User: The target is an addiction module antitoxin from Campylobacterota.

Target sequence: MRIEVLNAFKKEFKNLLKKDKFLIDEYESLISQLQTNPYLGTSIGDSRYKIRLKNSSNNKGKSGGYRVITYTKIEDTIVLVYIYSKNDIENVSTEKIDTIIKSYKNN

Starting antibody Fv: VH: QVQLVQSGAEVKKPGASVKVSCKAFGYTFTSYTIHWVRQAPGQGLEWVGWINPNSGNTKYAQKFQGRVTMTRDTSISTAYMELSRLRSDDTAVYYCAREGKHPYARRLDVWGQGTMVTVSS VL: DIQMTQSPSSVSASVGDRVTIACRASQDLFIYLNWYQQRPGKAPQLLIYAYINRASGVPSRFSGSGSGTDFTLTINSLQPEDFATYYCQQGYTESLTFGGGTKLEIK

Computed backbone of the complex, before any changes:
Amino acid sequence: MRIEVLNAFKKEFKNLLKKDKFLIDEYESLISQLQTNPYLGTSIGDSRYKIRLKNSSNNKGKSGGYRVITYTKIEDTIVLVYIYSKNDIENVSTEKIDTIIKSYKNN
Amino acid sequence: QVQLVQSGAEVKKPGASVKVSCKAFGYTFTSYTIHWVRQAPGQGLEWVGWINPNSGNTKYAQKFQGRVTMTRDTSISTAYMELSRLRSDDTAVYYCAREGKHPYARRLDVWGQGTMVTVSS
Amino acid sequence: DIQMTQSPSSVSASVGDRVTIACRASQDLFIYLNWYQQRPGKAPQLLIYAYINRASGVPSRFSGSGSGTDFTLTINSLQPEDFATYYCQQGYTESLTFGGGTKLEIK
Repeated sequence: MRIEVLNAFKKEFKNLLKKDKFLIDEYESLISQLQTNPYLGTSIGDSRYKIRLKNSSNNKGKSGGYRVITYTKIEDTIVLVYIYSKNDIENVSTEKIDTIIKSYKNN
Repeated sequence: QVQLVQSGAEVKKPGASVKVSCKAFGYTFTSYTIHWVRQAPGQGLEWVGWINPNSGNTKYAQKFQGRVTMTRDTSISTAYMELSRLRSDDTAVYYCAREGKHPYARRLDVWGQGTMVTVSS
Repeated sequence: DIQMTQSPSSVSASVGDRVTIACRASQDLFIYLNWYQQRPGKAPQLLIYAYINRASGVPSRFSGSGSGTDFTLTINSLQPEDFATYYCQQGYTESLTFGGGTKLEIK
């Protein structure tokens, strides 16, 4: 399974990692799980999934931690589109995710 | 304790071969990739290659293709690096190092003590 | 191959000083930049991984920063045991690359 990481995800991930150094462990676990399950998380339509990651720094478990938006391009490639903290926003807009994926597809 | 213990120093003539061993202790040998890294006197670190001890799969730096062979014996938790057709600029300390879990970082978290290989003309 | 450039090649400093060491990659590494410390006559030791995470037992005076292609190791309040050579290493590809090293000498 090939995993690609978009610039929008990289930017947000680095900002979150500055605040929570343990996010790297959750990310590495996520990547390992995606190697064997390209459909991990909850489907949100159009080959997109939402995956919950815990925030180990605040002990709120997965429901209060981070969310990762993925896009399955073809069954052999998973694209990490976006990441956000539930402390910062409740949800990311469909329009924002559409824009990021459209930009990825046009390159 | 987790550690890697290497074979002793070697002195070789140009054109010979050397085989360095790296014995693993304190962890499941087959679960972690072993890298080889060398350091010529007064110089920086140079990656030679890796071996996956479970599968036996290897990857070598292009510079060493055709001269290096990495093997392992899982029954004694030992990795080997053999370098052939030695020349004087192969004089270096050769380290084995374990790649930590979570392969995306490819970090070397445990190092052997090093094996000095001297190739004198 | 990914080229790794370290600067400076050497630096002289006193105990208590703040020192910064730079590492530049020929391509975007995301977070996959590691730092090693090598004391004279010893094997290297992992110091920082994923550009900001301290390895187990590493004192808090060591910190990493940067992103993309430009990374920095900072040592605050230099101690006698910190006089060593420091190497950056990209862990982005399966073929590893080290920087040329920075020798930190006592003034």

Expert: Every structure and outcome here is a computed prediction, with no laboratory measurement behind it.

User: Numbering sequentially along the binder's heavy (H:) and light (L:) chains, the first step combines H:p.Tyr104Ala in CDR-H3, L:p.Ile31Phe in CDR-L1 and L:p.Asn53Asp in CDR-L2. The start has no reliable docking position, so its contacts are unknown. Is predicted binding tighter, looser or the same?

Expert: Looser. Removing one ring, adding another and introducing a negative charge leaves the placement uncertain, so contacts cannot explain the result. The start remains the reference, the best design so far.

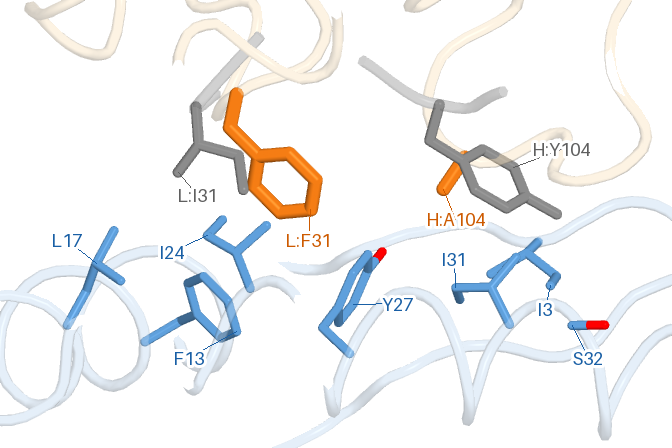
L:p.Ile31Phe and H:p.Tyr104Ala, with old side chains gray, new ones orange, and target residues including Phe13, Tyr27 and Ile31 blue. These views use one predicted model apiece and draw its polar contacts as dashes; the description keeps to bonds found in a majority of the models.

User: H:Thr33, in CDR-H1, has no known partner. In which direction does H:p.Thr33Tyr push modelled binding?

Expert: Downward. A large aromatic replaces a small polar side chain without settling the pose, and the reference stays.

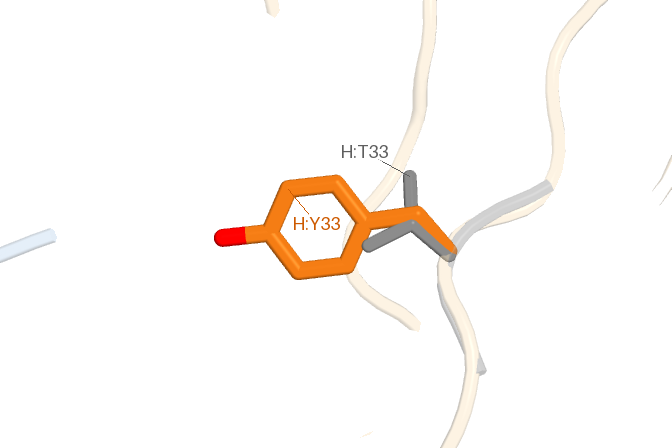
H:p.Thr33Tyr, with the old binder overlaid on the new pose and no target residue near enough to draw.

User: With L:p.Phe30Asn, L:p.Ile31Lys and L:p.Asn53Trp, all at positions with unresolved contacts, would the binder be expected to hold on more firmly?

Expert: No, less firmly, and docking remains uncertain. Making neighbouring hydrophobic CDR-L1 residues polar may be costly, but that cannot be separated from adding tryptophan.

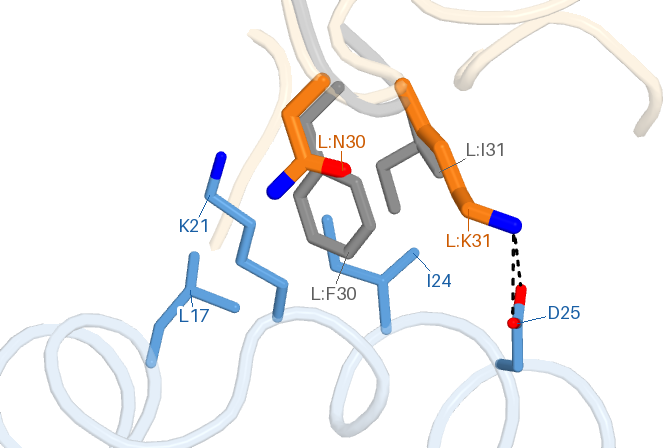
L:p.Phe30Asn and L:p.Ile31Lys near target Leu17, Lys21, Ile24 and Asp25, with the old binder superimposed.

User: What L:Ala50 in CDR-L2 touches is also unclear. Could L:p.Ala50Glu weaken the interaction?

Expert: Yes, it is predicted to. No dependable contacts emerge, so a poor fit for the longer, charged side chain is only a guess. Alanine stays.

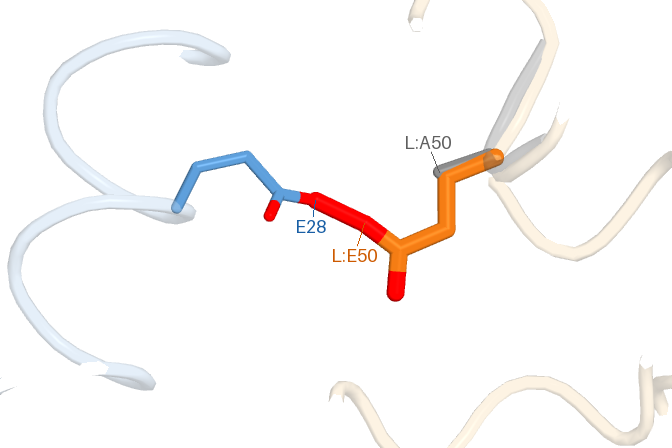
L:p.Ala50Glu near target Glu28, with the old binder superimposed.

User: Say we introduce H:p.Tyr104Phe, L:p.Asp28His and L:p.Tyr51Trp, where the old residues have no assignable partners. Gain, loss or no real change in computed binding?

Expert: Loss. CDR-H3 sheds a hydroxyl, CDR-L1 loses a negative charge and CDR-L2 gains a larger ring. Without a trustworthy pose, the cause stays open.

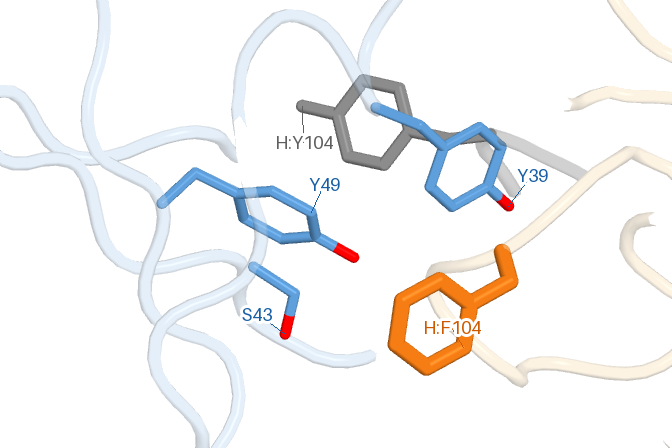
H:p.Tyr104Phe near target Tyr39, Ser43 and Tyr49, with the old binder superimposed.

User: H:p.His102Asp, L:p.Phe30Asp and L:p.Ile52Val also alter residues with undetermined contacts. Before I order the combination, does it hurt predicted binding?

Expert: Yes, it suffers. Rings give way to carboxylates and a hydrophobic side chain shortens, but no clear interface shows which matters.

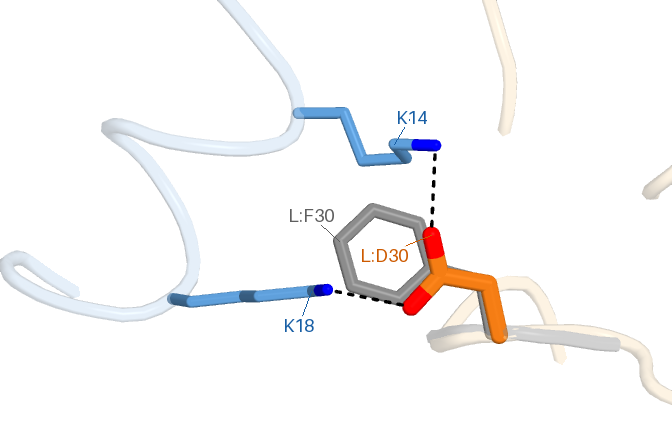
L:p.Phe30Asp near target Lys14 and Lys18, with the old binder superimposed.

User: Still working from the start and its unknown contacts, what is the predicted verdict on L:p.Asp28Ser, L:p.Ile31Leu and L:p.Ile52Asn: tighter, looser or the same?

Expert: Looser. Charge, branching and polarity change together, and the binder still finds no definite position that could explain the decline.

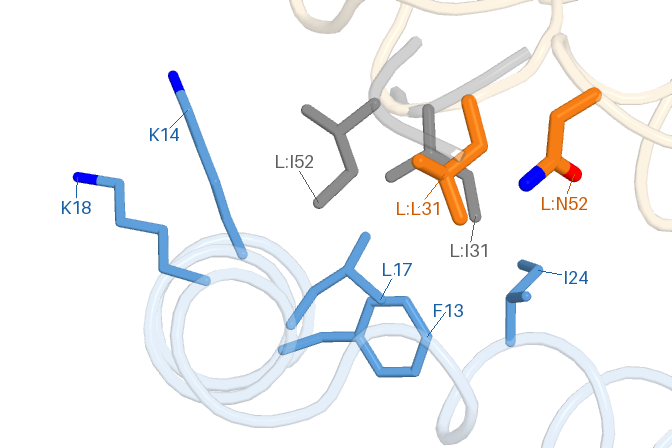
L:p.Ile31Leu and L:p.Ile52Asn among target Phe13, Lys14, Leu17, Lys18 and Ile24.

User: L:Asp28 has no established partner in the reference. Which way does L:p.Asp28Gln alone move computed binding?

Expert: Downward. Glutamine is longer and neutral, suggesting that aspartate's charge or length is useful, though the pose is too uncertain to show how.

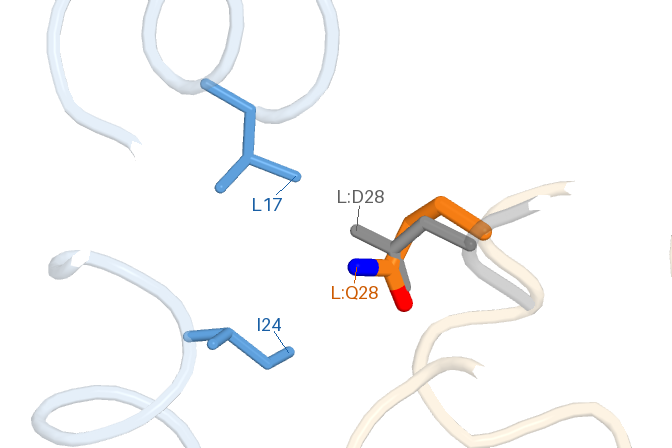
L:p.Asp28Gln near target Leu17 and Ile24, with the old binder superimposed.

User: If the binder carried H:p.Tyr104Gln, L:p.Ala50Leu and L:p.Asn53Val, again at sites without defined contacts, would its predicted grip be firmer?

Expert: No, less firm. Placement stays unresolved, and no single replacement can be blamed. The start is still the reference.

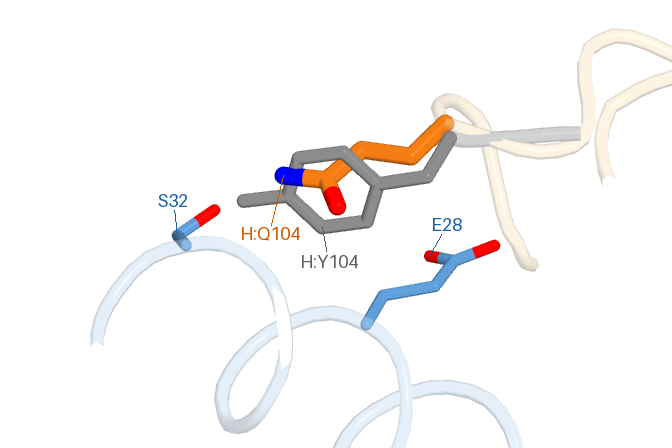
H:p.Tyr104Gln near target Glu28 and Ser32, with the old binder superimposed.

User: Next come H:p.Glu99Asn in CDR-H3 with L:p.Ile31Val and L:p.Tyr32His in CDR-L1, whose old contacts are likewise unknown. Could they weaken the interaction?

Expert: Unlikely; they are predicted to strengthen it greatly, and this becomes the reference. The binder now docks in a defined way. L:Val31 rests against target Phe13 and Ile24, while L:His32 lies against target Tyr27 and hydrogen-bonds to it. H:Asn99 makes no consistent target contact.

Smaller side chains may let CDR-L1 settle onto this hydrophobic helical surface, and removing the glutamate's charge could help indirectly. The credit belongs to the set.

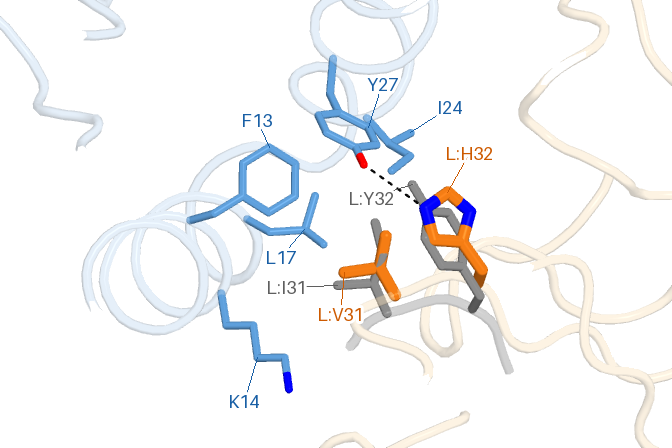
L:p.Ile31Val and L:p.Tyr32His among target Phe13, Lys14, Leu17, Ile24 and Tyr27.

User: In this reference, L:Asn53 only grazes target Lys21 and Ile24. Say we add L:p.Asn53Val. Gain, loss or no real change in modelled binding?

Expert: A large gain, and it is carried forward. L:Val53 nestles against target Lys21 and L:Ile52 now meets target Lys18, although L:His32 loses its hydrogen bond and packing with target Tyr27.

A compact nonpolar group probably suits the hydrocarbon stem of lysine better than an amide does. The same valine appears in an earlier losing combination, so its benefit seems to depend on the surrounding residues.

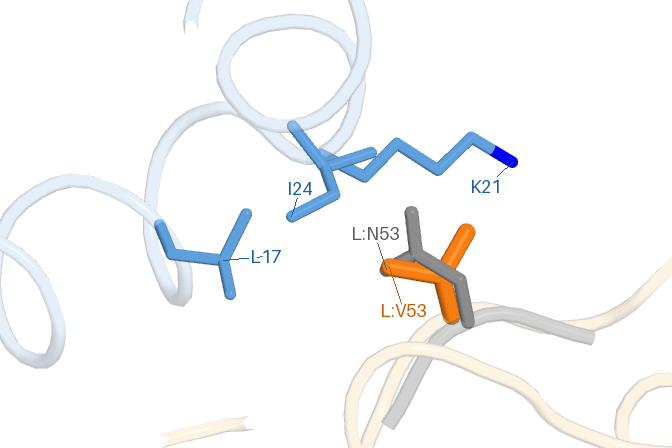
L:p.Asn53Val beside target Leu17, Lys21 and Ile24.

User: L:Val53 now sits against target Lys21. Before L:p.Val53Phe goes on the order sheet, is it expected to hurt binding?

Expert: Yes, predicted binding suffers, so valine stays. Phenylalanine reaches target Leu17, Lys21 and Ile24. Target Asp25 gains a salt bridge from H:Lys101 and a hydrogen bond from H:His102, and H:Tyr104 meets target Ser32, but L:Ile52 leaves target Lys18. The ring may shift the binder into a less favorable fit; the added contacts do not explain the decline.

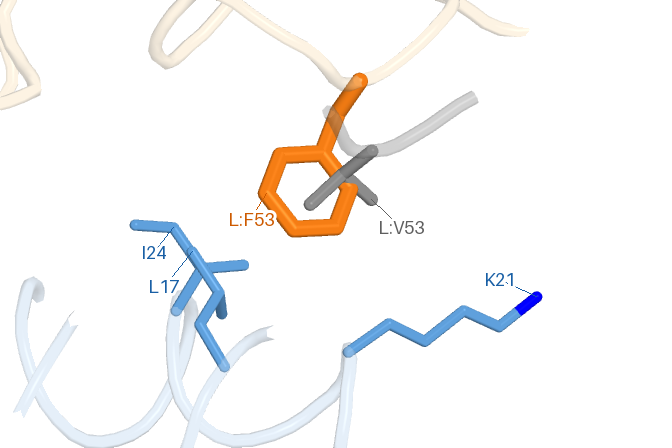
L:p.Val53Phe beside target Leu17, Lys21 and Ile24.

User: H:Ala105 in CDR-H3 lies against target Glu28. What is the computed verdict on H:p.Ala105Leu: tighter, looser or the same?

Expert: Looser, so the reference stands. Leucine keeps that contact and extends to target Ile24. No lost interaction accounts for the result, though this position may prefer a small side chain.

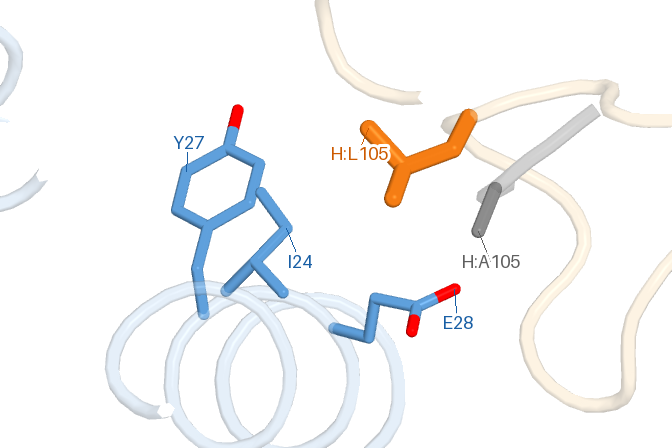
H:p.Ala105Leu beside target Ile24, Tyr27 and Glu28.

User: L:Tyr51 in CDR-L2 just brushes target Lys14, Leu17 and Lys18. In which direction does L:p.Tyr51Trp push predicted binding?

Expert: Sharply downward, so tyrosine stays. Tryptophan presses against target Lys14 and Leu17, while L:Ile52 loses target Lys18 and L:Val53 loses target Lys21. Elsewhere, H:His102 hydrogen-bonds to target Asp25, H:Tyr104 meets target Ser32 and L:Val31 meets target Tyr27. The larger ring plausibly levers its loop neighbours off the target, at a cost those additions do not repay.

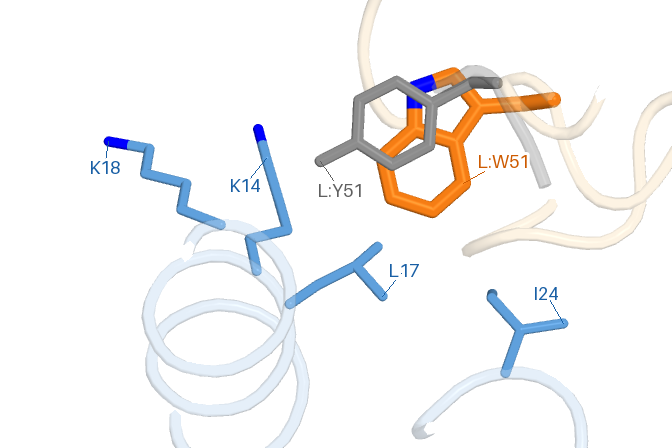
L:p.Tyr51Trp among target Lys14, Leu17, Lys18 and Ile24.

User: L:Thr93 in CDR-L3 has no lasting contact with the target. With L:p.Thr93Ser, would the modelled hold be firmer?

Expert: No, about as firm as before, and the reference is unchanged. Serine does not engage the target either, so the missing methyl group probably matters little.

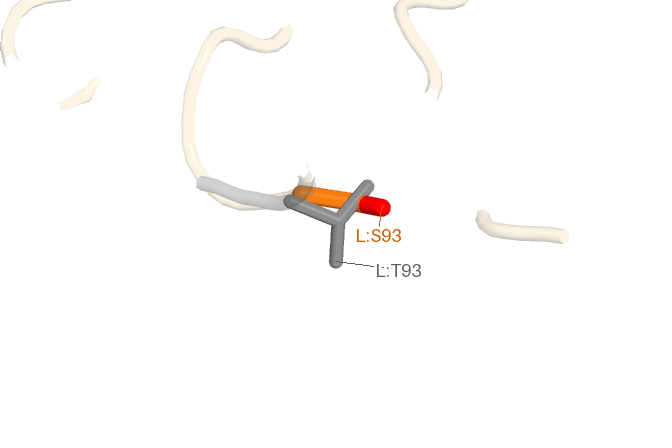
L:p.Thr93Ser, with no target residue close enough to draw.

User: In CDR-H3, H:Tyr104 rests on target Ile31 and Gln35, while H:Ala105 touches target Glu28 and H:Arg107 forms a salt bridge with it. Could H:p.Tyr104Phe, H:p.Ala105Glu and H:p.Arg107Gly together weaken the interaction?

Expert: Yes, they are predicted to weaken it greatly, and none is kept. H:Phe104 lies against target Glu28 instead, H:Glu105 scarcely reaches that residue, and H:Gly107 has no stable partner. H:His102 also loses its packing against target Glu28 and Ser29. In exchange, H:Arg106 forms salt bridges with target Asp25 and Glu28, and L:Val31 meets target Lys14.

Removing a positive charge and adding a negative one beside an acidic patch probably rearranges the loop unfavorably, though the individual effects cannot be separated.

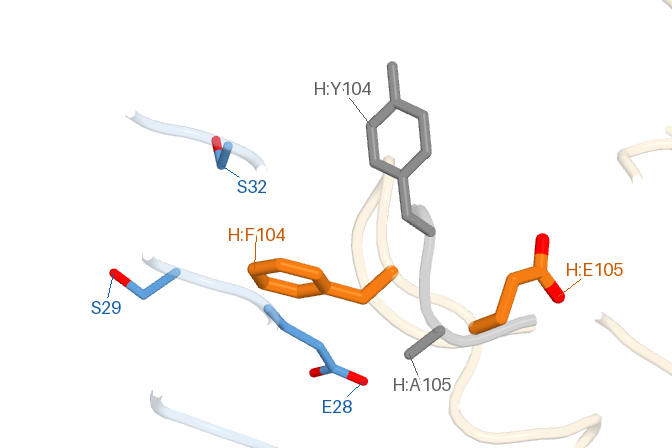
H:p.Tyr104Phe and H:p.Ala105Glu near target Glu28, Ser29 and Ser32, with the old binder superimposed.

User: Which design ranks highest overall?

Expert: The one carrying H:p.Glu99Asn, L:p.Ile31Val, L:p.Tyr32His and L:p.Asn53Val. It ranks far above the start, and its interface is confidently predicted.

Its sequence: VH: QVQLVQSGAEVKKPGASVKVSCKAFGYTFTSYTIHWVRQAPGQGLEWVGWINPNSGNTKYAQKFQGRVTMTRDTSISTAYMELSRLRSDDTAVYYCARNGKHPYARRLDVWGQGTMVTVSS VL: DIQMTQSPSSVSASVGDRVTIACRASQDLFVHLNWYQQRPGKAPQLLIYAYIVRASGVPSRFSGSGSGTDFTLTINSLQPEDFATYYCQQGYTESLTFGGGTKLEIK

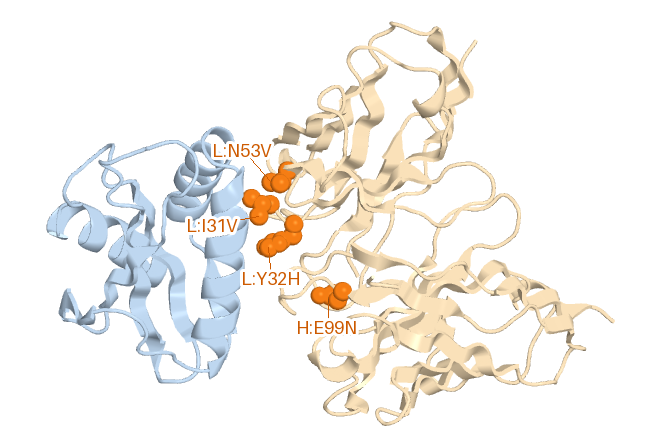
The final complex, with the target pale blue, the binder pale orange and side chains differing from the start as orange spheres.

User: What does this target want from a binder?

Expert: The predictions favor nonpolar light-chain residues against a mostly helical surface. Aromatic L:Phe30 covers target Val5, Phe9, Lys10, Phe13, Lys14 and Tyr27. Smaller side chains fill in nearby: L:Val31 on target Phe13, L:Ala50 on target Ile24, L:Ile52 on target Leu17 and Lys18, and L:Val53 on target Lys21. H:Asn99 and L:His32 belong to a favored combination, but neither has a steady contact in the final complex.

They also favor complementary charges, with acidic L:Asp28 pairing with target Lys10 and basic H:Arg107 with target Glu28. Small H:Ala105 sits against that same glutamate, H:His102 spans it and target Ser29, and aromatic H:Tyr104 covers target Ile31 and Gln35.

The predictions argue against extra bulk at H:Thr33, L:Tyr51, L:Val53 and H:Ala105, against glutamate in place of L:Ala50, and against neutralizing L:Asp28. Making L:Phe30 polar or CDR-H3 more acidic also looks unfavorable, though that evidence comes only from combined replacements. A side chain that leaves its neighbours seated tends to fare better here than a larger one that touches more of the target.